Interviewer: A loop glutamine on the target, a thioredoxin domain-containing protein from Candidatus Woesebacteria, hydrogen-bonds to both chains of this antibody Fv.

The target sequence: MNTPTVENASVAIDLTSEDHIEGKQEAAVTLIEYGDFQCPACAAYYPLIKQLHGDFPDNLKVVFRHYPLTQIHKNAHPAARSAEAANLQGKFWEMHDKLYEQQEEWSNLGDPKDKFVEYADSIGLDKDKFLEDYDSQTVKDRIAVDITSGDRLGVNATPTFYLDGVKLSSVKSYQEFKDMVIREIQSKASQ

The starting antibody: VH: QVQLVQSGAEVKKPGSSVKVSCKASGYTYTDYTIHWVRQAPGQGLEWMGVIYFYDGDTDYNQRFKGRVTITADESTSTAYMELSSLRSEDTAVYYCARGFGSSSAMDYWGQGTLVTVSS VL: DIVMTQTPLSLSVTPGQPASISCRSSRSLLDDDGLNYLHWYLQKPGQSPQLLIYKVSILNIGVPDRFSGSGSGTDFTLKISRVEAEDVGVYYCSQSVETPYTFGQGTKLEIK

Folding the sequences together gives this model.
């Protein structure tokens, strides 16, 4: 039996209309990721999270919130800006996926902007609007909201996962992730 | 459990060097930084520099003018600070501290290493 | 270098009473991301410093909510709503907006 400690106690995390949700709004189980597009661990978890959502399409919604580790990942905030610029054209998740799938292409660039424009083009975005939004205060402010929400929860590393408000520790395999989601689905069904 | 454990106290002569170690455990190093901060007796805190475990990059307080070198051994999760050309005013407690990758706020500190420089 | 100036340098407080410490920076601590990089540390007698508050107002894990931080730009405040005996020590503000990172000179808090 693994009873939550103070660190793992359930917290109320309110979703807003601005949150990036993959899955059905009415899905009973919510997985929130505080993530950094330049983080190697986040990129490693990315295919697992995609598989997890695919295995529970009616019961699980996945939420991504920005938490760029800007003091160690020089291109993390630029990448977050590219995802939010894509969001302003309705394609947050397409850019999110491109950024993780192509992480090695842009992580070590001095200025990744041209590479992000390539990605924007490849997913069908208006390139001029993307560039205008990429440097906009609107995009920067949106990222700051997520950073602030993570700070208030004590997020200080990425990825950090919350499953229905419980901070997950040390998830080492897809099967472990899946078992946690199954237990949460079952818990909700018996309520 | 996050721990930063430093090497023991040292007594040094002026003109020599000291190398203090800081072994980190209980967390994933690539999301954090290690800072070095010193405190002379009865004085406040002075930032010396930082190392990034992820790529080994460093940044230094230029007040030390190349006398400080910070290194890391990723395989042992240990950071080192070497201060050369020691002077009596370098007598201080030397701390390592873990910094957040997001802000460089320092949430865990080592126990401190007293370095005494005397003739 | 950004100079951090604390006032007062010393406080003597009756247990249960509030305390307030001011920190001023010689330049703005507001970064391009719209956030202020101002942190507060406590060094208890004989101990290493510990993080209390980071980015102005975010309590570090385990820090009681009688501590709060506020401010922006160049003027910041740490408040303790009810001082307890365990709060004795030296309080430092610090900036991490540009290197070299710098600390205030410290505020010693004592119990009357």
């Amino acid at each position: 039996m693994n009873t939550p400690t103070v660190e793992n106690a359930s917290v109320a995390i309110d979703l807003t209309s601005e949150d990036h949700i993959e899955g059905k709004q009415e899905a009973a189980v919510t997985l929130i990721e505080y993530g950094d597009f330049q983080c190697p661990a986040c990129a490693a978890y990315y295919p697992l999270i995609k598989q997890l959502h695919g295995d529970f399409p009616d019961n699980l919604k996945v939420v991504f919130r920005h938490y760029p580790l800007t003091q160690i990942h020089k291109n993390a905030h630029p990448a977050a800006r590219s995802a939010e610029a894509a969001n302003l054209q309705g394609k947050f998740w397409e850019m999110h996926d491109k950024l993780y799938e192509q992480q090695e292409e842009w992580s070590n660039l001095g200025d990744p902007k041209d590479k992000f424009v390539e990605y924007a083009d490849s997913i069908g975005l208006d390139k001029d609007k993307f560039l205008e939004d990429y440097d906009s205060q609107t995009v920067k402010d949106r990222i700051a909201v997520d950073i602030t929400s993570g700070d208030r929860l004590g997020v200080n590393a990425t990825p950090t996962f919350y499953l229905d408000g419980v901070k997950l520790s040390s998830v080492k395999s897809y099967q472990e992730f899946k078992d946690m989601v199954i237990r949460e689905i079952q818990s909700k069904a018996s309520q | 459990q996050v721990q930063l454990v430093q090497s023991g106290a040292e007594v040094k002569k002026p003109g020599s060097s000291v190398k203090v170690s800081c072994k980190a455990s209980g967390y994933t190093y690539t999301d954090y930084t290690i800072h070095w901060v010193r405190q002379a007796p009865g004085q406040g805190l002075e930032w010396m520099g930082v190392i990034y475990f992820y790529d080994g990059d460093t940044d230094y307080n230029q007040r030390f003018k190349g006398r400080v070198t910070i290194t890391a051994d990723e395989s042992t999760s240990t950071a080192y600070m070497e201060l050369s050309s020691l002077r009596s005013e370098d007598t201080a407690v030397y701390y390592c501290a873990r910094g957040f990758g997001s802000s460089s706020a320092m949430d865990y500190w080592g126990q401190g290493t007293l370095v005494t420089v005397s003739s | 270098d950004i100079v951090m100036t604390q006032t007062p340098l010393s406080l003597s407080v009756t247990p249960g009473q509030p305390a307030s410490i001011s920190c001023r920076s010689s330049r703005s601590l507001l970064d391009d991301d719209g956030l202020n990089y101002l942190h507060w540390y406590l060094q208890k007698p004989g101990q290493s410093p510990q993080l209390l508050i980071y980015k102005v107002s975010i309590l570090n894990i385990g820090v009681p909510d009688r501590f709060s931080g506020s401010g922006s730009g160049t003027d910041f405040t740490l408040k303790i709503s009810r001082v307890e005996a365990e709060d004795v020590g030296v309080y430092y503000c610090s900036q991490s907006v540009e290197t070299p990172y710098t600390f205030g000179q410290g505020t010693k808090l004592e119990i009357k």

How should we read the results?

Designer: All structures and binding changes here are computed predictions, not measurements. Numbering runs sequentially along each chain. That glutamine is target Gln71, and each variant is compared with the baseline, the best design so far.

Interviewer: What does heavy-chain Phe100Gln do?

Designer: The modelled interaction gets stronger, making this the baseline. In CDR-H3, phenylalanine rests against target Asn156, whereas glutamine only grazes Asn156 and Gln71. Heavy-chain Ser102 gains a backbone hydrogen bond to target Thr70, and light-chain Asp33 meets target His77. Removing the ring may let neighboring residues settle better.

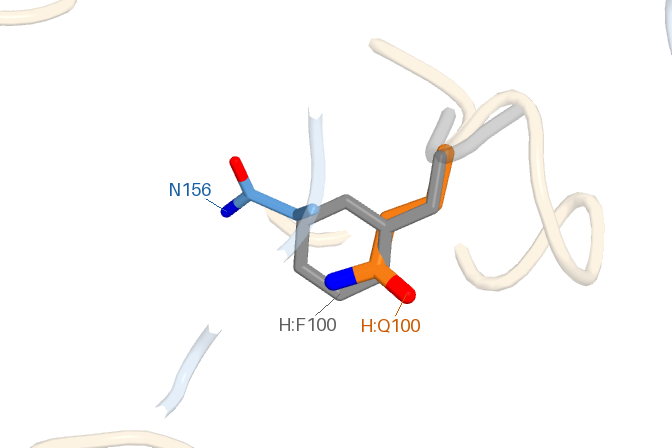
Heavy-chain Phe100Gln beside target Asn156, with the old side chain gray, the new one orange and the target blue. In every panel, a dashed line is a polar contact in that particular model; the discussion ignores those that don't recur across predictions.

Interviewer: And heavy-chain Tyr32Trp with Gly101Asn?

Designer: A large predicted loss, with no reliable bound arrangement. In the baseline, Tyr32 in CDR-H1 hydrogen-bonds to target Asn156, while Gly101 in CDR-H3 bonds backbone to backbone with target Thr70 and Gln71. Both replacements add bulk, but this variant cannot separate their effects.

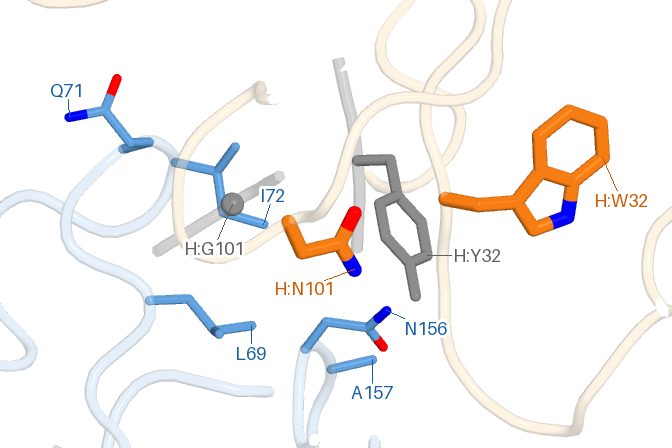
Heavy-chain Tyr32Trp and Gly101Asn with target Leu69, Gln71, Ile72, Asn156 and Ala157.

Interviewer: What about heavy-chain Asp31Ser with light-chain Ile58Val?

Designer: Computed binding goes up, and both join the baseline. Ser31 in CDR-H1 keeps aspartate's contact with target Ala157 and adds a hydrogen bond to the Thr158 backbone. Val58 in CDR-L2 lies against target Asp151, as isoleucine does. Light-chain Tyr37 gains a hydrogen bond to target Thr70, while heavy-chain Ser102 loses one to target Tyr67. Serine's new bond may help, though neither replacement is tested alone.

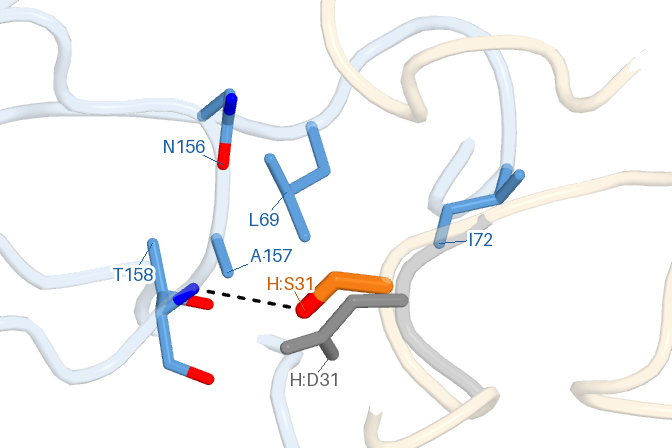
Heavy-chain Asp31Ser with target Leu69, Ile72, Asn156, Ala157 and Thr158.

Interviewer: How does heavy-chain Ser104Thr fare?

Designer: It is a poorer predicted binder. This CDR-H3 serine nestles against target Gln71 and hydrogen-bonds to it. Threonine hardly reaches Gln71, and light-chain Tyr101 loses its bond there too. The extra methyl group probably disturbs a closely fitted polar cluster.

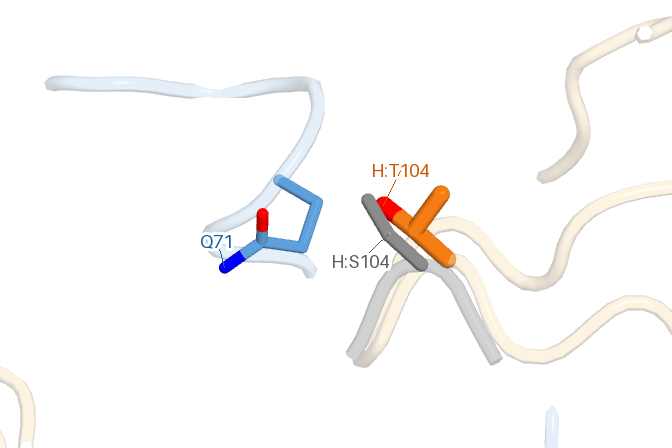
Heavy-chain Ser104Thr beside target Gln71.

Interviewer: What happens with heavy-chain Gly101Arg?

Designer: Computed binding goes down sharply, and no dependable placement emerges. Glycine's backbone bonds to target Thr70 and Gln71 require a close approach, which a long, charged side chain plausibly obstructs.

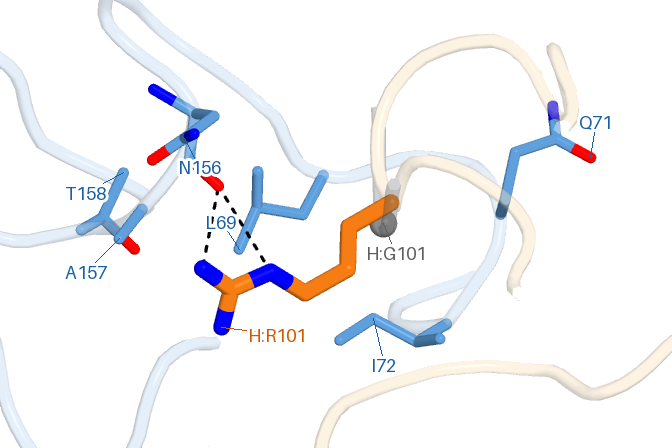
Heavy-chain Gly101Arg with target Leu69, Gln71, Ile72, Asn156, Ala157 and Thr158.

Interviewer: And light-chain Asp33Ser?

Designer: Predicted binding is about the same, so the baseline stands. Serine keeps this CDR-L1 position's contact with target His77 and adds a hydrogen bond to it, but light-chain Leu35 loses touch with target Ile147. The two effects may cancel.

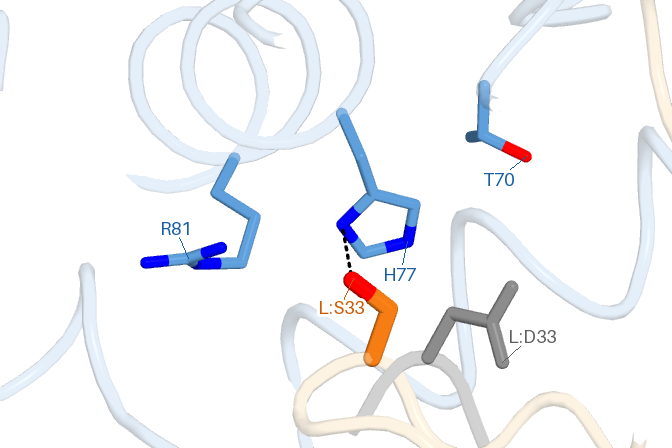
Light-chain Asp33Ser with target Thr70, His77 and Arg81.

Interviewer: What comes of heavy-chain Tyr32Asp?

Designer: The modelled interaction gets much weaker. Tyrosine hydrogen-bonds to target Asn156 and lies against both it and Ala157, while aspartate makes no lasting contact. Heavy-chain Ser31 also leaves Ala157, heavy-chain Gln100 leaves Asn156, and light-chain Tyr101 loses its bond to target Gln71. Aspartate seems too short to replace a ring that also steadies its neighbors.

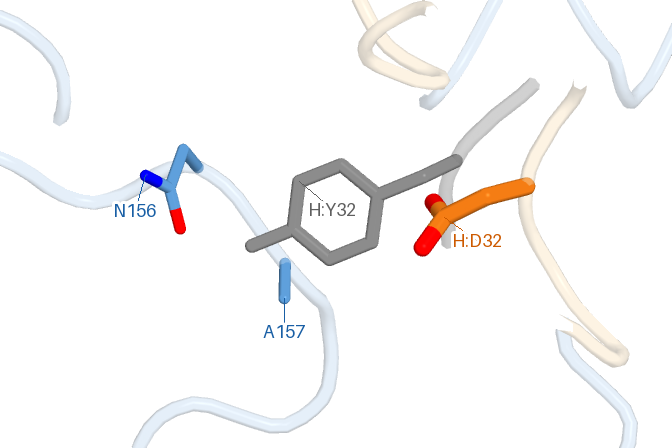
Heavy-chain Tyr32Asp with target Asn156 and Ala157.

Interviewer: How about heavy-chain Ser102Asp?

Designer: That gives a predicted loss. Aspartate keeps this CDR-H3 serine's contact with target Tyr67 and its backbone bond to Thr70, and even adds a hydrogen bond to Tyr67 and contact with Leu69. However, it places a negative charge near target Asp151, and repulsion probably outweighs the additions.

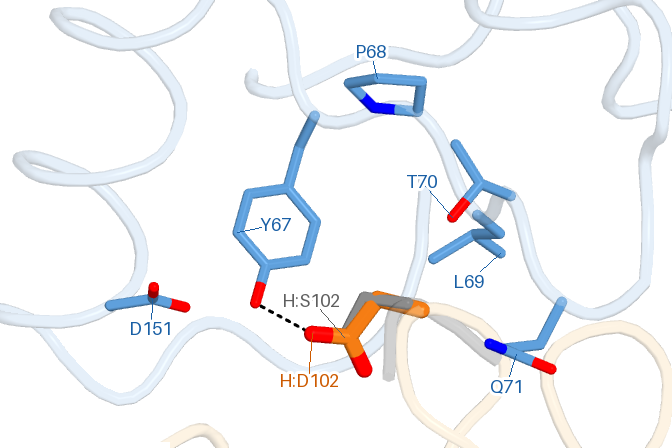
Heavy-chain Ser102Asp with target Tyr67, Pro68, Leu69, Thr70, Gln71 and Asp151.

Interviewer: And heavy-chain Tyr32Met together with Ser102Leu?

Designer: This is a far poorer predicted binder, with no trustworthy complex. Methionine lacks the ring and hydroxyl that tyrosine offers target Asn156, and leucine may crowd serine's place beside target Tyr67 and Thr70. Either or both could be responsible.

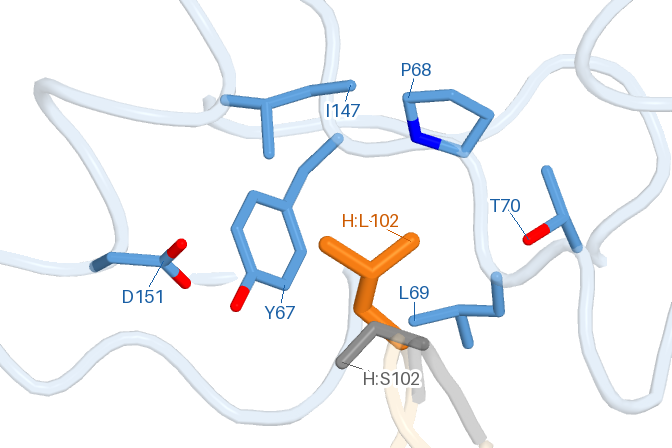
Heavy-chain Ser102Leu with target Tyr67, Pro68, Leu69, Thr70, Ile147 and Asp151.

Interviewer: What does light-chain Leu35Phe do?

Designer: It brings a predicted gain and enters the baseline. Leucine in CDR-L1 touches target Ile147, while phenylalanine covers both Ile147 and Ala144. These nonpolar residues sit about a helical turn apart, so the broader ring likely buries more hydrophobic surface.

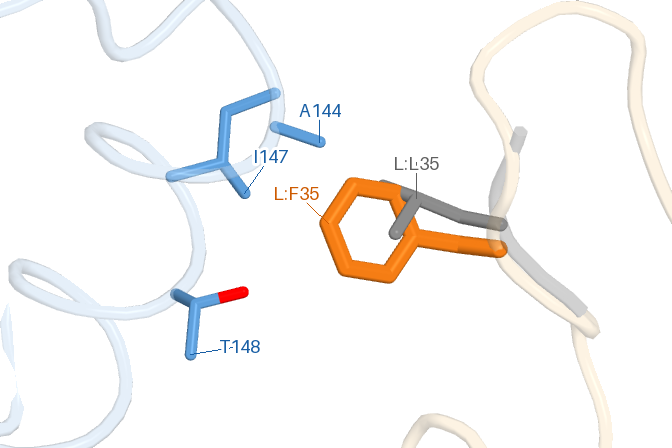
Light-chain Leu35Phe with target Ala144, Ile147 and Thr148.

Interviewer: What about heavy-chain Ser31Ile?

Designer: Computed binding goes down a long way. Isoleucine still touches target Ala157 but has no hydroxyl for the Thr158 backbone. Heavy-chain Ser102 also loses its backbone bond to target Thr70, although light-chain Tyr37 gains contact with target Gln71. A small polar residue appears to fit here better than a branched hydrophobic one.

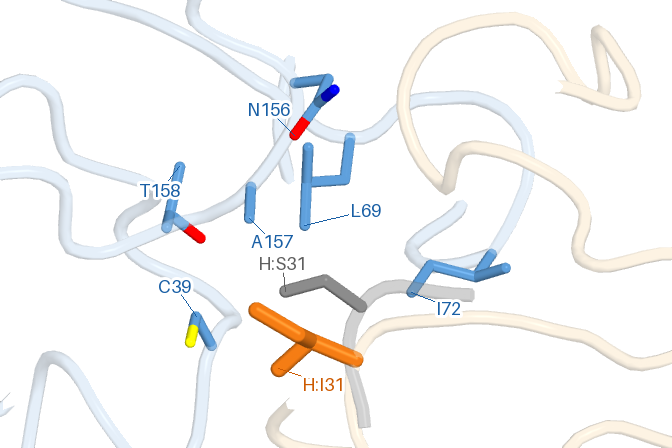
Heavy-chain Ser31Ile with target Cys39, Leu69, Ile72, Asn156, Ala157 and Thr158.

Interviewer: And heavy-chain Gly101Asn by itself?

Designer: The predicted loss is large. Asparagine touches target Leu69 and Ile72, but glycine's backbone bonds to Thr70 and Gln71 disappear. Heavy-chain Ser31 and Tyr32 both leave target Ala157, and Ser31 loses its bond to Thr158. As with arginine, a side chain seems to prevent the close fit. This replacement could therefore explain the earlier result with Tyr32Trp, leaving tryptophan's own effect unknown.

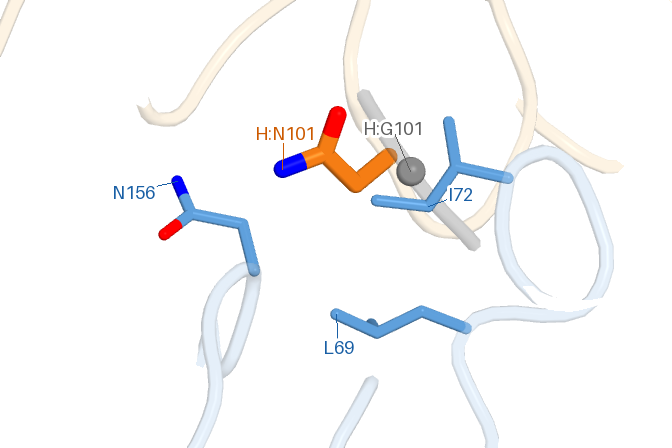
Heavy-chain Gly101Asn with target Leu69, Ile72 and Asn156.

Interviewer: How do light-chain Asp32Met and Tyr101Arg fare together?

Designer: The modelled interaction is essentially unchanged, and neither is kept. Position 32 in CDR-L1 only brushes target Lys140 with either side chain. In CDR-L3, arginine hydrogen-bonds to target Gln71 as tyrosine does, which suggests the bond matters more than the ring.

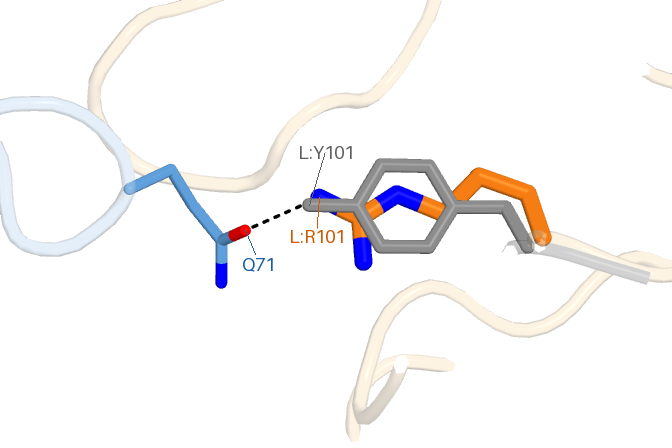
Light-chain Tyr101Arg beside target Gln71.

Interviewer: What happens with heavy-chain Asp107Val?

Designer: The modelled interaction gets far weaker. This CDR-H3 aspartate only skims target Asn156, and valine has no stable contact, yet the antibody shifts position. Heavy-chain Ser31 loses target Ala157 and Thr158, and heavy-chain Tyr32 loses its bond to Asn156. New contacts, from heavy-chain Gln100 to target Tyr67 and from light-chain Tyr37 and Tyr54 to target Gln71 and Asp151 respectively, do not compensate. Aspartate's own contact cannot explain this, but it may support the loop's shape.

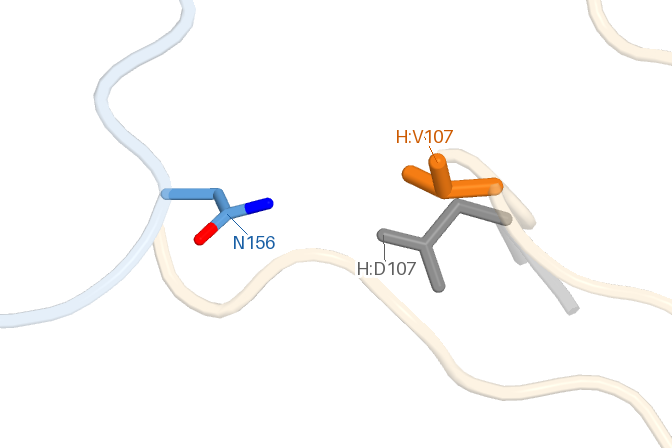
Heavy-chain Asp107Val beside target Asn156.

Interviewer: Which design comes out best overall?

Designer: The one carrying heavy-chain Asp31Ser and Phe100Gln with light-chain Leu35Phe and Ile58Val. It is a far better predicted binder than the start, with a confidently modelled interface.

Its sequence: VH: QVQLVQSGAEVKKPGSSVKVSCKASGYTYTSYTIHWVRQAPGQGLEWMGVIYFYDGDTDYNQRFKGRVTITADESTSTAYMELSSLRSEDTAVYYCARGQGSSSAMDYWGQGTLVTVSS VL: DIVMTQTPLSLSVTPGQPASISCRSSRSLLDDDGFNYLHWYLQKPGQSPQLLIYKVSVLNIGVPDRFSGSGSGTDFTLKISRVEAEDVGVYYCSQSVETPYTFGQGTKLEIK

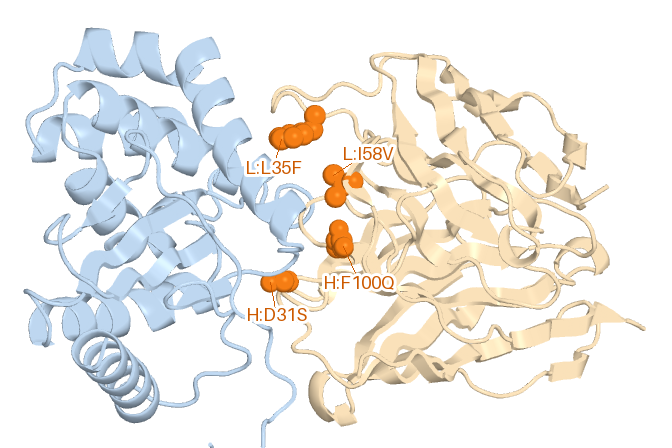
The whole final complex, with the target pale blue, the antibody pale orange and side chains that differ from the start as orange spheres.

Interviewer: So what does this target want from a binder?

Designer: The predictions favor small residues against the target loop from Tyr67 to Ile72: heavy-chain Gly101 and Ser102 for backbone hydrogen bonds, and Ser104 for Gln71. Light-chain Tyr37 and Tyr101 add hydrogen bonds to that loop. Target Asn156 to Thr158 suits heavy-chain Ser31 and Tyr32, with glutamine preferred to phenylalanine at heavy-chain 100. The target helix bearing Ala144 and Ile147 favors an aromatic ring at light-chain 35, and its Asp151 keeps a salt bridge with light-chain Lys55, a position left unvaried.

The predictions argue against extra bulk at heavy-chain 101 and 104, a bulky hydrophobic residue at heavy-chain 31, and negative charge near target Asp151. They also favor keeping heavy-chain Tyr32 and Asp107, even though the latter scarcely meets the target.